Designing an antibody Fv against a halobacterial DUF7344 protein

The target is a DUF7344 domain-containing protein from Halobacteria, or possibly one domain of it: MTASQLPKRDRRYDLLAAPRRRHLLSLLCEHDRLNLEVLTVELTAREIGVVDGSVPADARRRVRIALVHNHLPRLADHDLVAYDLQTGTIVPAEGFDALEPTVERLCDRSSTASEPAASD

The starting design pairs a heavy-chain and a light-chain variable domain: VH: EVQLVESGAEVKKPGASVKVSCKASGYTFTDYRMHWVRQAPGQRLEWMGWIRALTGKTKYSQKFQDRVTITRDTSASTAYMELSSLRSEDTAIYYCARMLINPLRFVKYEYDDDGDYWGQGTLVTVSS VL: QSALTQPASVSGSPGQSITISCTGTSSDVRLIKSASWFQQHPGKAPKLMLYDVSNRASGVSSRFSGSKSGNTASLTISGLQAEDEADYYCSSKIGSSVYVFGGGTKLTVL

The two are predicted to dock like this:
Amino acid sequence: MTASQLPKRDRRYDLLAAPRRRHLLSLLCEHDRLNLEVLTVELTAREIGVVDGSVPADARRRVRIALVHNHLPRLADHDLVAYDLQTGTIVPAEGFDALEPTVERLCDRSSTASEPAASD
Amino acid sequence: EVQLVESGAEVKKPGASVKVSCKASGYTFTDYRMHWVRQAPGQRLEWMGWIRALTGKTKYSQKFQDRVTITRDTSASTAYMELSSLRSEDTAIYYCARMLINPLRFVKYEYDDDGDYWGQGTLVTVSS
Amino acid sequence: QSALTQPASVSGSPGQSITISCTGTSSDVRLIKSASWFQQHPGKAPKLMLYDVSNRASGVSSRFSGSKSGNTASLTISGLQAEDEADYYCSSKIGSSVYVFGGGTKLTVL
Repeated sequence: MTASQLPKRDRRYDLLAAPRRRHLLSLLCEHDRLNLEVLTVELTAREIGVVDGSVPADARRRVRIALVHNHLPRLADHDLVAYDLQTGTIVPAEGFDALEPTVERLCDRSSTASEPAASD
Repeated sequence: EVQLVESGAEVKKPGASVKVSCKASGYTFTDYRMHWVRQAPGQRLEWMGWIRALTGKTKYSQKFQDRVTITRDTSASTAYMELSSLRSEDTAIYYCARMLINPLRFVKYEYDDDGDYWGQGTLVTVSS
Repeated sequence: QSALTQPASVSGSPGQSITISCTGTSSDVRLIKSASWFQQHPGKAPKLMLYDVSNRASGVSSRFSGSKSGNTASLTISGLQAEDEADYYCSSKIGSSVYVFGGGTKLTVL
């Protein structure tokens, strides 16, 4: 059985397994639009444990690559986000409202700037 | 420049409804949610709810959830708050606000606007 | 009965420092990530001074600072000036994306 034959709820659990995807979605709970470059720095800073956004260029580049080639396409395939790489705009898609109560509970966590990134 | 312009003052009788509008300009309306906050004379601020302008999703204060409806018209860049079953205790100034709640604060590029913006306030008087 | 408790009033003389407290009164109030402070002069809309506990809003003087300890957020105004006389409100989340204001504190500059 391929992943496309599974119920959408089961595949959404797979999406929420990655801390980086959870953090992205939690930011959309609080913001109505994200910018790719700002999001990249925010996620990188959280993963390496800095609080001022000073991140090594290599770490930022790796996170950006993962966002562009893995996380954003997967979230868009499940209708959770829409994104435009030319403008760098990321917004909630129509499926986001159904997931939002679950993500909002995750948004109530204490700050964990050192939380490890999910690897692909 | 960001501006939020609210509709004019209203006088209502108990049991009626009121609908206040808030026209936004100077920014992309769908990029931000709109909050509604009221303040009775000499009283504290009360958060009523918000609407995500892009999707129309709302969240309401428990106190008001049975009587408040927040909507928007994206083509007019306008948010609306309707309060039903009015009582004298609903006499207040009603504000719309684009509030800075949980900004991304690690790259200057996207957080350049670290401010909030409020409408001028709409006085709603409920009297018999 | 606000979920956020503030003193009703505080006062100070020009040049002094004053502190206004804001304490969550239930386990549902989360002041660590979302505490904000608003200044309101009579007849005017509120103005954001601090967000996320300690970050100053655009254009806000460095005389305004914020901190937290446990479930209490604090606003400190150093070098008190006459124009600081206003009402001050804290605000925070209660649960996910639901917000509340404190009862407000009237600051008088003597």

The site is a largely helical, acidic surface. Heavy-chain CDR-H1 and CDR-H2 meet the target loop around Asp32 and reach toward Asp97 and Glu100. CDR-H3 lies along the target helix bearing Val38 and Glu42, while light-chain CDR-L3 approaches target Glu30 and Asp108. Residues are numbered sequentially along each chain, without an antibody numbering scheme. Every structure and outcome here is computed, and none is measured.

1. The first candidate combines heavy-chain T55P and F106V. Thr55 only grazes target Asp97, while Phe106 rests against target Val41, Glu42 and Gly53. The pair is predicted to be strongly deleterious and is dropped. No reliable binding arrangement emerges. Proline may distort CDR-H2, or valine may be too small to replace the ring.

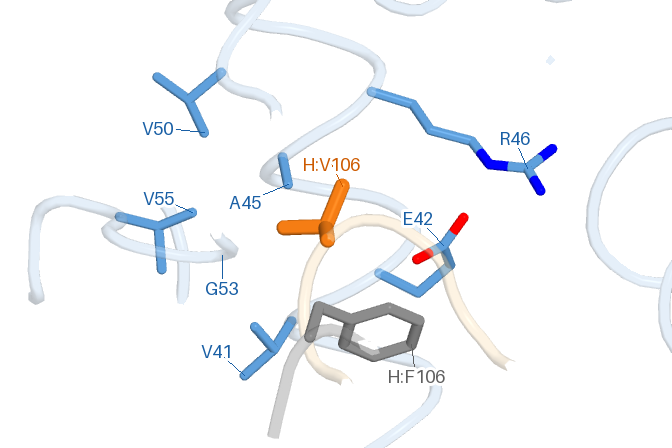
Heavy-chain F106V overlaid on the earlier pose near target Val41, Glu42 and Gly53, with the old side chain gray, the new one orange and target residues blue. These views use one predicted model apiece and draw its polar contacts as dashes; some don't hold up in repeat predictions, and the text doesn't count them.

2. Heavy-chain R33Y replaces an arginine that forms a salt bridge with target Asp32 and hydrogen-bonds to the backbone of target Cys29. The predicted effect is sharply negative, so the starting design stays. The complex cannot be modelled with confidence, plausibly because tyrosine offers no positive charge to pair with Asp32.

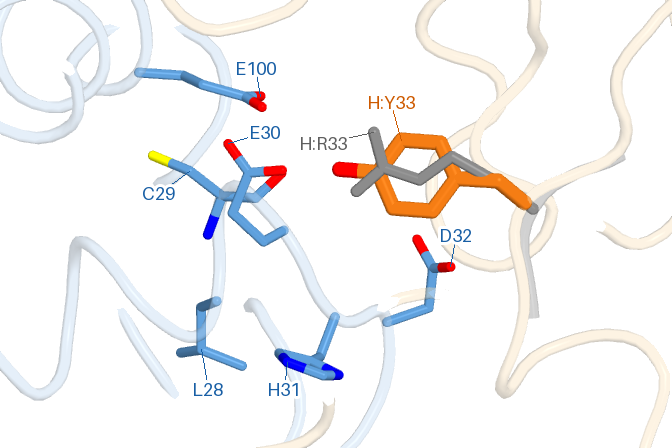
Heavy-chain R33Y overlaid on the earlier pose, beside target Cys29 and Asp32.

3. This candidate carries heavy-chain R52M, F106N and Y109Q with light-chain K93Y. Arg52 forms salt bridges with target Asp32 and Glu100, and Lys93 with target Glu30. Phe106 and Tyr109 cover the target from Asn35 to Glu42. The set is computed to be highly unfavorable and is discarded. No dependable pose is found. Two positive charges and two contacting rings go at once, so no single loss can be blamed.

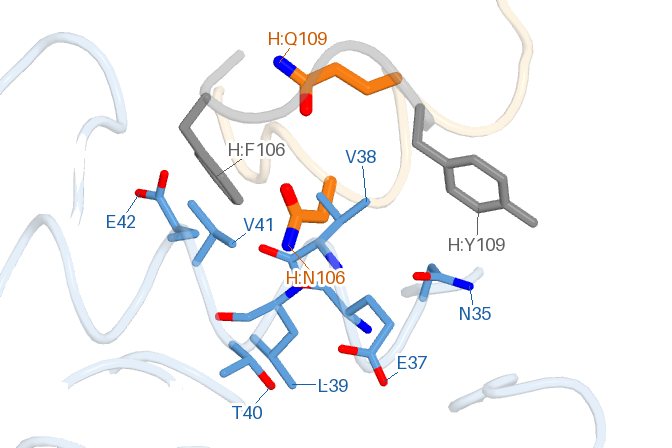
Heavy-chain F106N and Y109Q overlaid on the earlier pose, near target Asn35, Val38, Val41 and Glu42.

4. Heavy-chain K57R and R105K swap basic residues. Lys57 leans on target Asp97, and Arg105 has no lasting target contact. Together they are expected to enhance affinity, making this the best design so far. Arg57 keeps its contact and adds a salt bridge to target Glu100. The backbones of Lys105 and heavy-chain Val107 now hydrogen-bond to target Glu42. Arginine's longer reach and a better-seated CDR-H3 could both contribute.

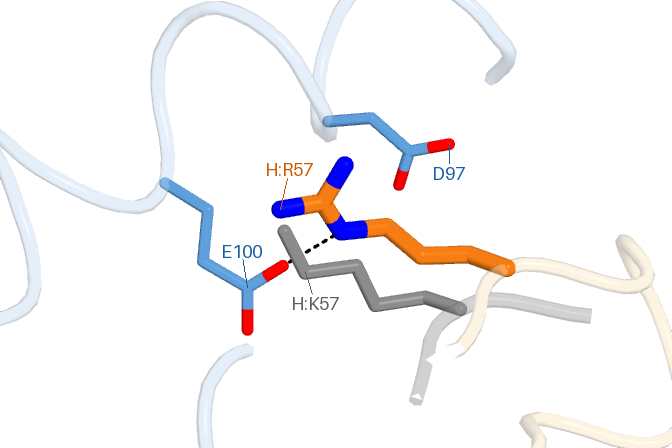
Heavy-chain K57R with target Asp97 and Glu100.

5. Heavy-chain I101P and F106Y come with light-chain K33D and S96G. Ile101 touches target His31, and Phe106 now spans target Glu42, Ala45, Arg46, Val50 and Val51. Lys33 and Ser96 only skim the target. The combination is predicted to be neutral and is not kept. The pose moves, Pro101 loses its contact and Tyr106 keeps most of the old ones. Gly96 gains a backbone hydrogen bond to target Asp108, while heavy-chain Arg52 loses its bridge to target Glu100. Gains and losses may cancel.

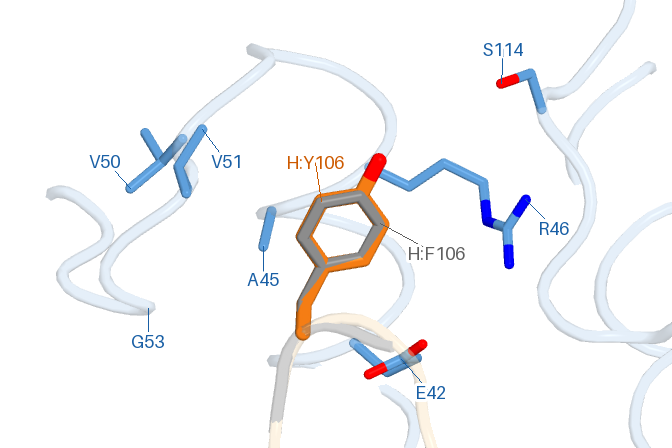
Heavy-chain F106Y among target Glu42, Ala45, Arg46 and Val50.

6. Heavy-chain F106E puts an acid in place of the ring that lies across target Glu42, Ala45 and Arg46. It is expected to reduce affinity, and phenylalanine stays. Glu106 touches only Glu42, bringing two negative charges together, and heavy-chain Arg52 loses its bridge to target Asp32. Repulsion and lost packing are the likely causes.

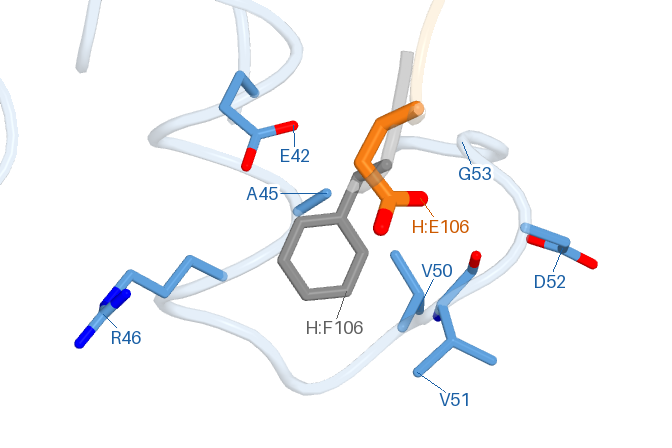
Heavy-chain F106E near target Glu42, Ala45 and Arg46.

7. Light-chain S96F enlarges a serine that just brushes target Cys29, Glu30, Glu104 and Asp108. The substitution is predicted to be beneficial and joins the best design so far. The ring settles against target Ser26, Cys29, Glu30, Glu104 and Cys107. It probably fills space between two helices that serine leaves empty, showing how even an acidic surface can offer room for nonpolar packing.

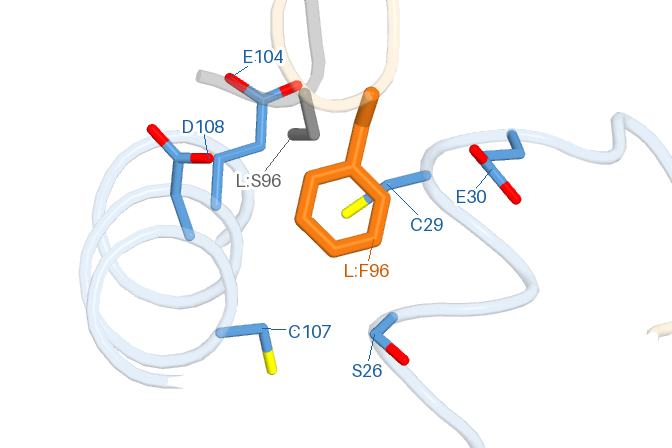
Light-chain S96F among target Ser26, Cys29, Glu30, Glu104 and Cys107.

8. Next come heavy-chain V107K and K108R. Val107 sits against target Val38, Val41 and Glu42, with a backbone hydrogen bond to the last, while Lys108 makes no persistent contact. The pair is computed to be unfavorable and is set aside. Neither new residue holds on to the target. Despite the acid nearby, a long charged chain may fit poorly against the two valines, though V107K is not tested alone.

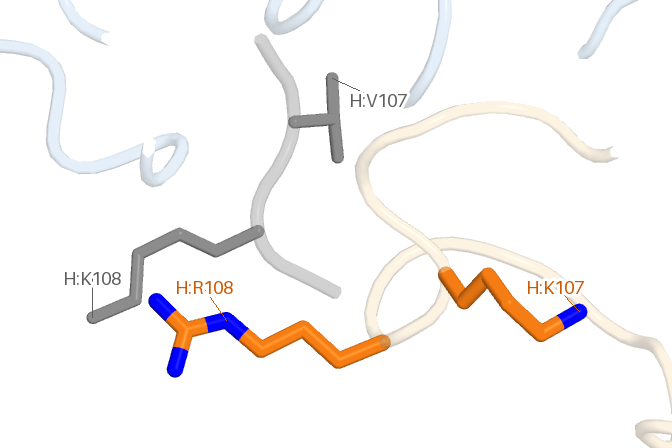
Heavy-chain V107K and K108R, with the old binder overlaid on the new pose and no target residue close enough to draw.

9. Heavy-chain R52P is paired with light-chain R30I. Arg52 bridges target Asp32 and Glu100 and hydrogen-bonds to the backbone of target Leu28, whereas Arg30 hardly reaches target Pro116. This candidate is predicted to be very harmful and is rejected. The binder shifts, Pro52 merely touches Asp32, and Ile30 has no stable contact. Losing the polar network of Arg52 seems the likelier cause, perhaps compounded by proline's rigid backbone.

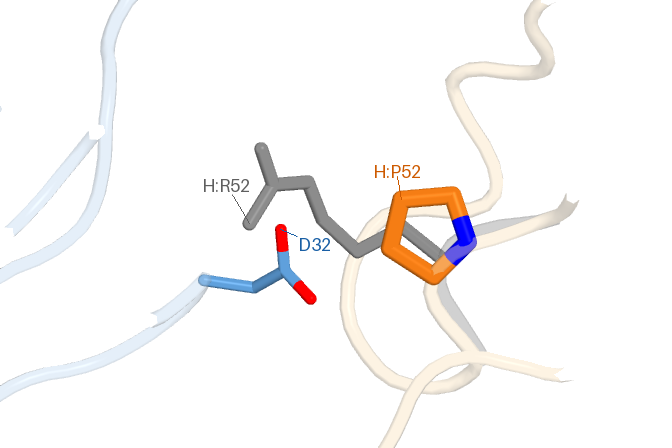
Heavy-chain R52P beside target Asp32, with the old binder overlaid on the new pose.

10. Heavy-chain F106Y, this time alone, adds a hydroxyl to the ring contacting target Glu42, Ala45 and Arg46. It is predicted to be harmless but brings no gain, so it is not adopted. Tyrosine keeps the same contacts, including the backbone hydrogen bond to Glu42, which suggests that the ring matters and the hydroxyl adds little.

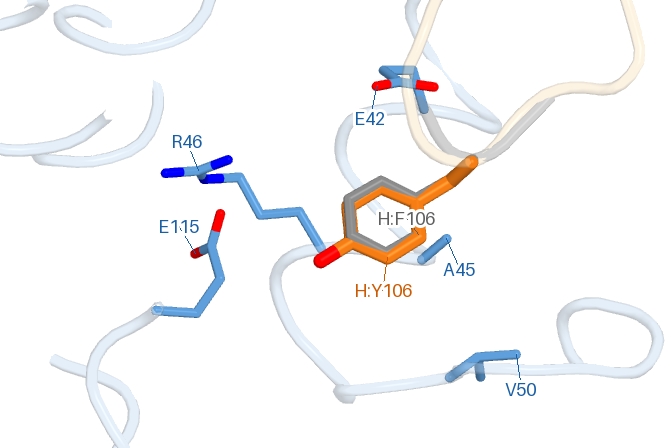
Heavy-chain F106Y against target Glu42, Ala45 and Arg46.

11. Heavy-chain R33S shortens the arginine that holds target Asp32 and the backbone of target Cys29. Affinity is expected to fall steeply, and arginine is retained. Serine scarcely reaches Asp32, the binder moves, and heavy-chain Arg52 loses its hydrogen bond to target Leu28. With both a large and a small uncharged replacement faring badly, Arg33 appears to anchor the pose through its charge and hydrogen bonds.

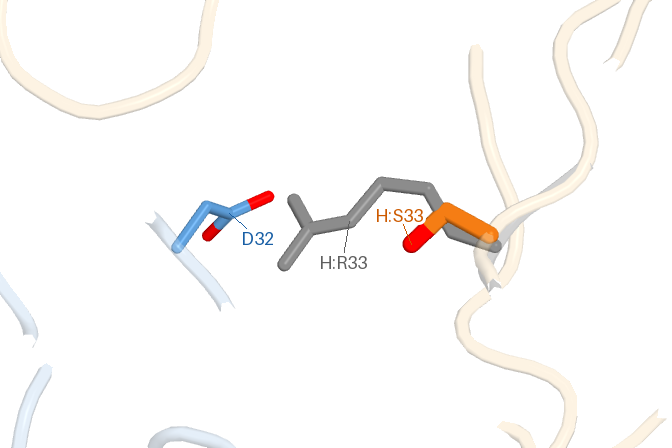
Heavy-chain R33S near target Asp32, with the old binder overlaid on the new pose.

12. Heavy-chain R52M returns alongside light-chain I32H, G95D and F96N. Arg52 bridges target Asp32 and Glu100, and Phe96 lies between the target helices. Gly95 grazes target Glu30, and Ile32 has no regular partner. The predicted effect is negative, and none is carried forward. In a shifted pose, Met52 and His32 make no lasting contact, Asn96 gives up the ring's packing, and Asp95 sits near the like charge of target Glu104. Any of these losses or the repulsion could contribute.

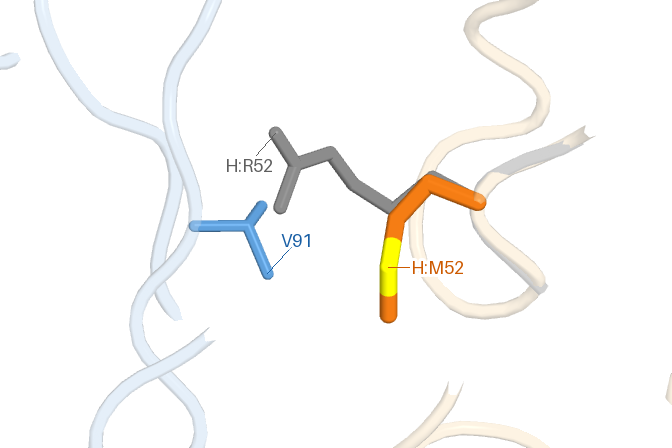
Heavy-chain R52M near target Val91, with the old binder overlaid on the new pose.

13. This candidate has heavy-chain Y32E and F106H. Tyr32 lightly touches target Asp32, and Phe106 covers target Glu42, Ala45 and Arg46. The pair is predicted to be neutral, leaving the best design so far unchanged. His106 preserves the ring's contacts and adds hydrogen bonds to the target backbone at Val50, Val51 and Gly53, but Glu32 puts a negative charge near Asp32. The effects may offset each other, or both may be small.

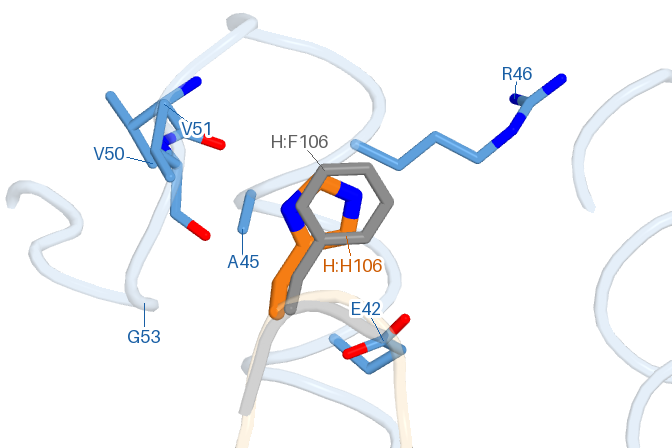
Heavy-chain F106H with target Glu42, Ala45, Arg46, Val50, Val51 and Gly53.

14. Heavy-chain T55R replaces a threonine that now hydrogen-bonds to target Asp97. Affinity is expected to stay about the same, and threonine remains. Arg55 forms a salt bridge with Asp97 and touches target Ala93 and Glu94, while heavy-chain Arg52 loses contact with target Pro92. Trading one polar link for another to the same residue apparently gains little.

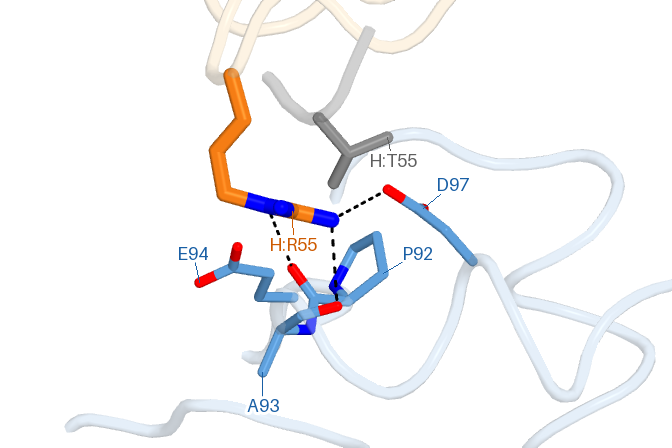
Heavy-chain T55R beside target Ala93, Glu94 and Asp97.

15. Heavy-chain R33D and I101S change the arginine paired with target Asp32 and the isoleucine touching target His31. They are computed to be unfavorable and are dropped. The binder repositions, leaving Asp33 without a stable partner and Ser101 against target Arg33. The lost salt bridge is again a likely cause, although the contacts do not explain why this pair suffers less than R33S alone.

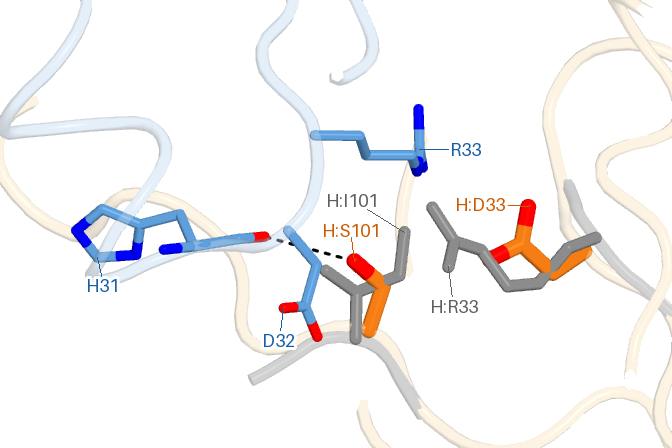
Heavy-chain R33D and I101S near target His31, Asp32 and Arg33, with the old binder overlaid on the new pose.

16. Heavy-chain D31Y, I101V, F106Y and V107T arrive together. Asp31 forms a salt bridge with target Arg33, Ile101 touches target His31, and Phe106 and Val107 line the target helix around Glu42. The set is predicted to be helpful and is kept. Tyr31 stays against Arg33 without the bridge, Val101 also reaches target Glu30, and Tyr106 keeps the ring's contacts. Thr107, shaped much like valine, adds a hydrogen bond to Glu42. Heavy-chain Tyr111 gains contacts with target His31, Leu34 and Asn35. A closer-fitting CDR-H3 may explain the gain, but no single substitution can take the credit.

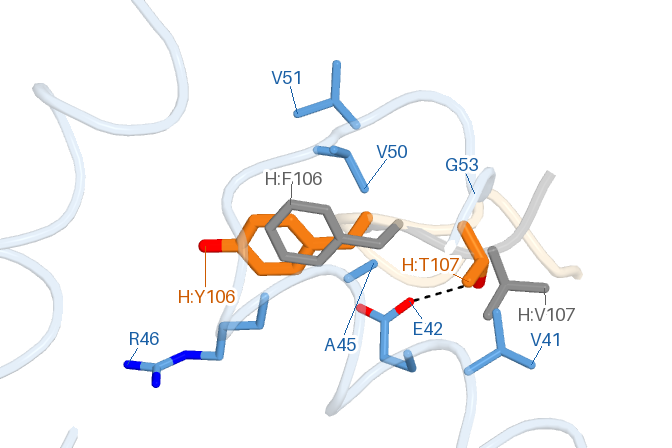
Heavy-chain F106Y and V107T along target Val41, Glu42, Ala45 and Arg46.

Candidate 16 is the best overall, with a confidently modelled interface and predicted binding far better than that of the starting design. It carries heavy-chain D31Y, K57R, I101V, R105K, F106Y and V107T, plus light-chain S96F.

Its sequences are: VH: EVQLVESGAEVKKPGASVKVSCKASGYTFTYYRMHWVRQAPGQRLEWMGWIRALTGRTKYSQKFQDRVTITRDTSASTAYMELSSLRSEDTAIYYCARMLVNPLKYTKYEYDDDGDYWGQGTLVTVSS VL: QSALTQPASVSGSPGQSITISCTGTSSDVRLIKSASWFQQHPGKAPKLMLYDVSNRASGVSSRFSGSKSGNTASLTISGLQAEDEADYYCSSKIGFSVYVFGGGTKLTVL

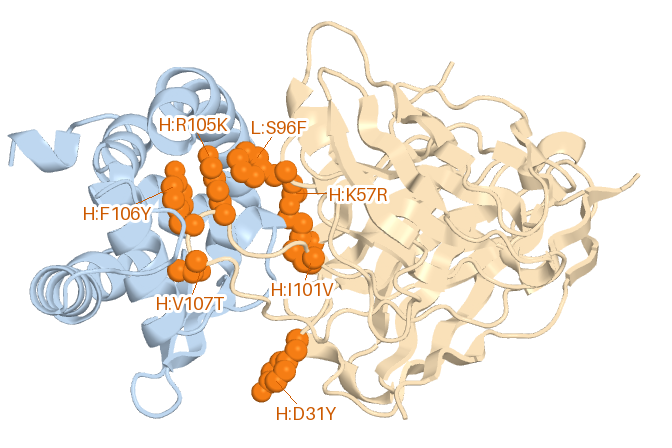
The final complex, with the target pale blue, the binder pale orange and the side chains that differ from the start as orange spheres.

The predictions favor a binder that meets this target's acids with well-placed arginines. Heavy-chain Arg33, paired with target Asp32, has the clearest support. Heavy-chain Arg52, reaching target Asp32, Asp97 and Glu100, also looks important, although it is only ever changed alongside other residues. Heavy-chain Arg57 adds a link to Glu100, while another arginine at heavy-chain 55 brings no predicted gain.

Around those charges, the predictions favor close packing. Light-chain 96 does best with phenylalanine between the target helices. Heavy-chain 106 suits a ring, whether phenylalanine, tyrosine or apparently histidine, and heavy-chain 101 and 107 are compact and branched in the best design. The changes to avoid are removing either anchoring arginine, placing an acid at heavy-chain 106 beside target Glu42 and, less certainly, putting lysine at heavy-chain 107.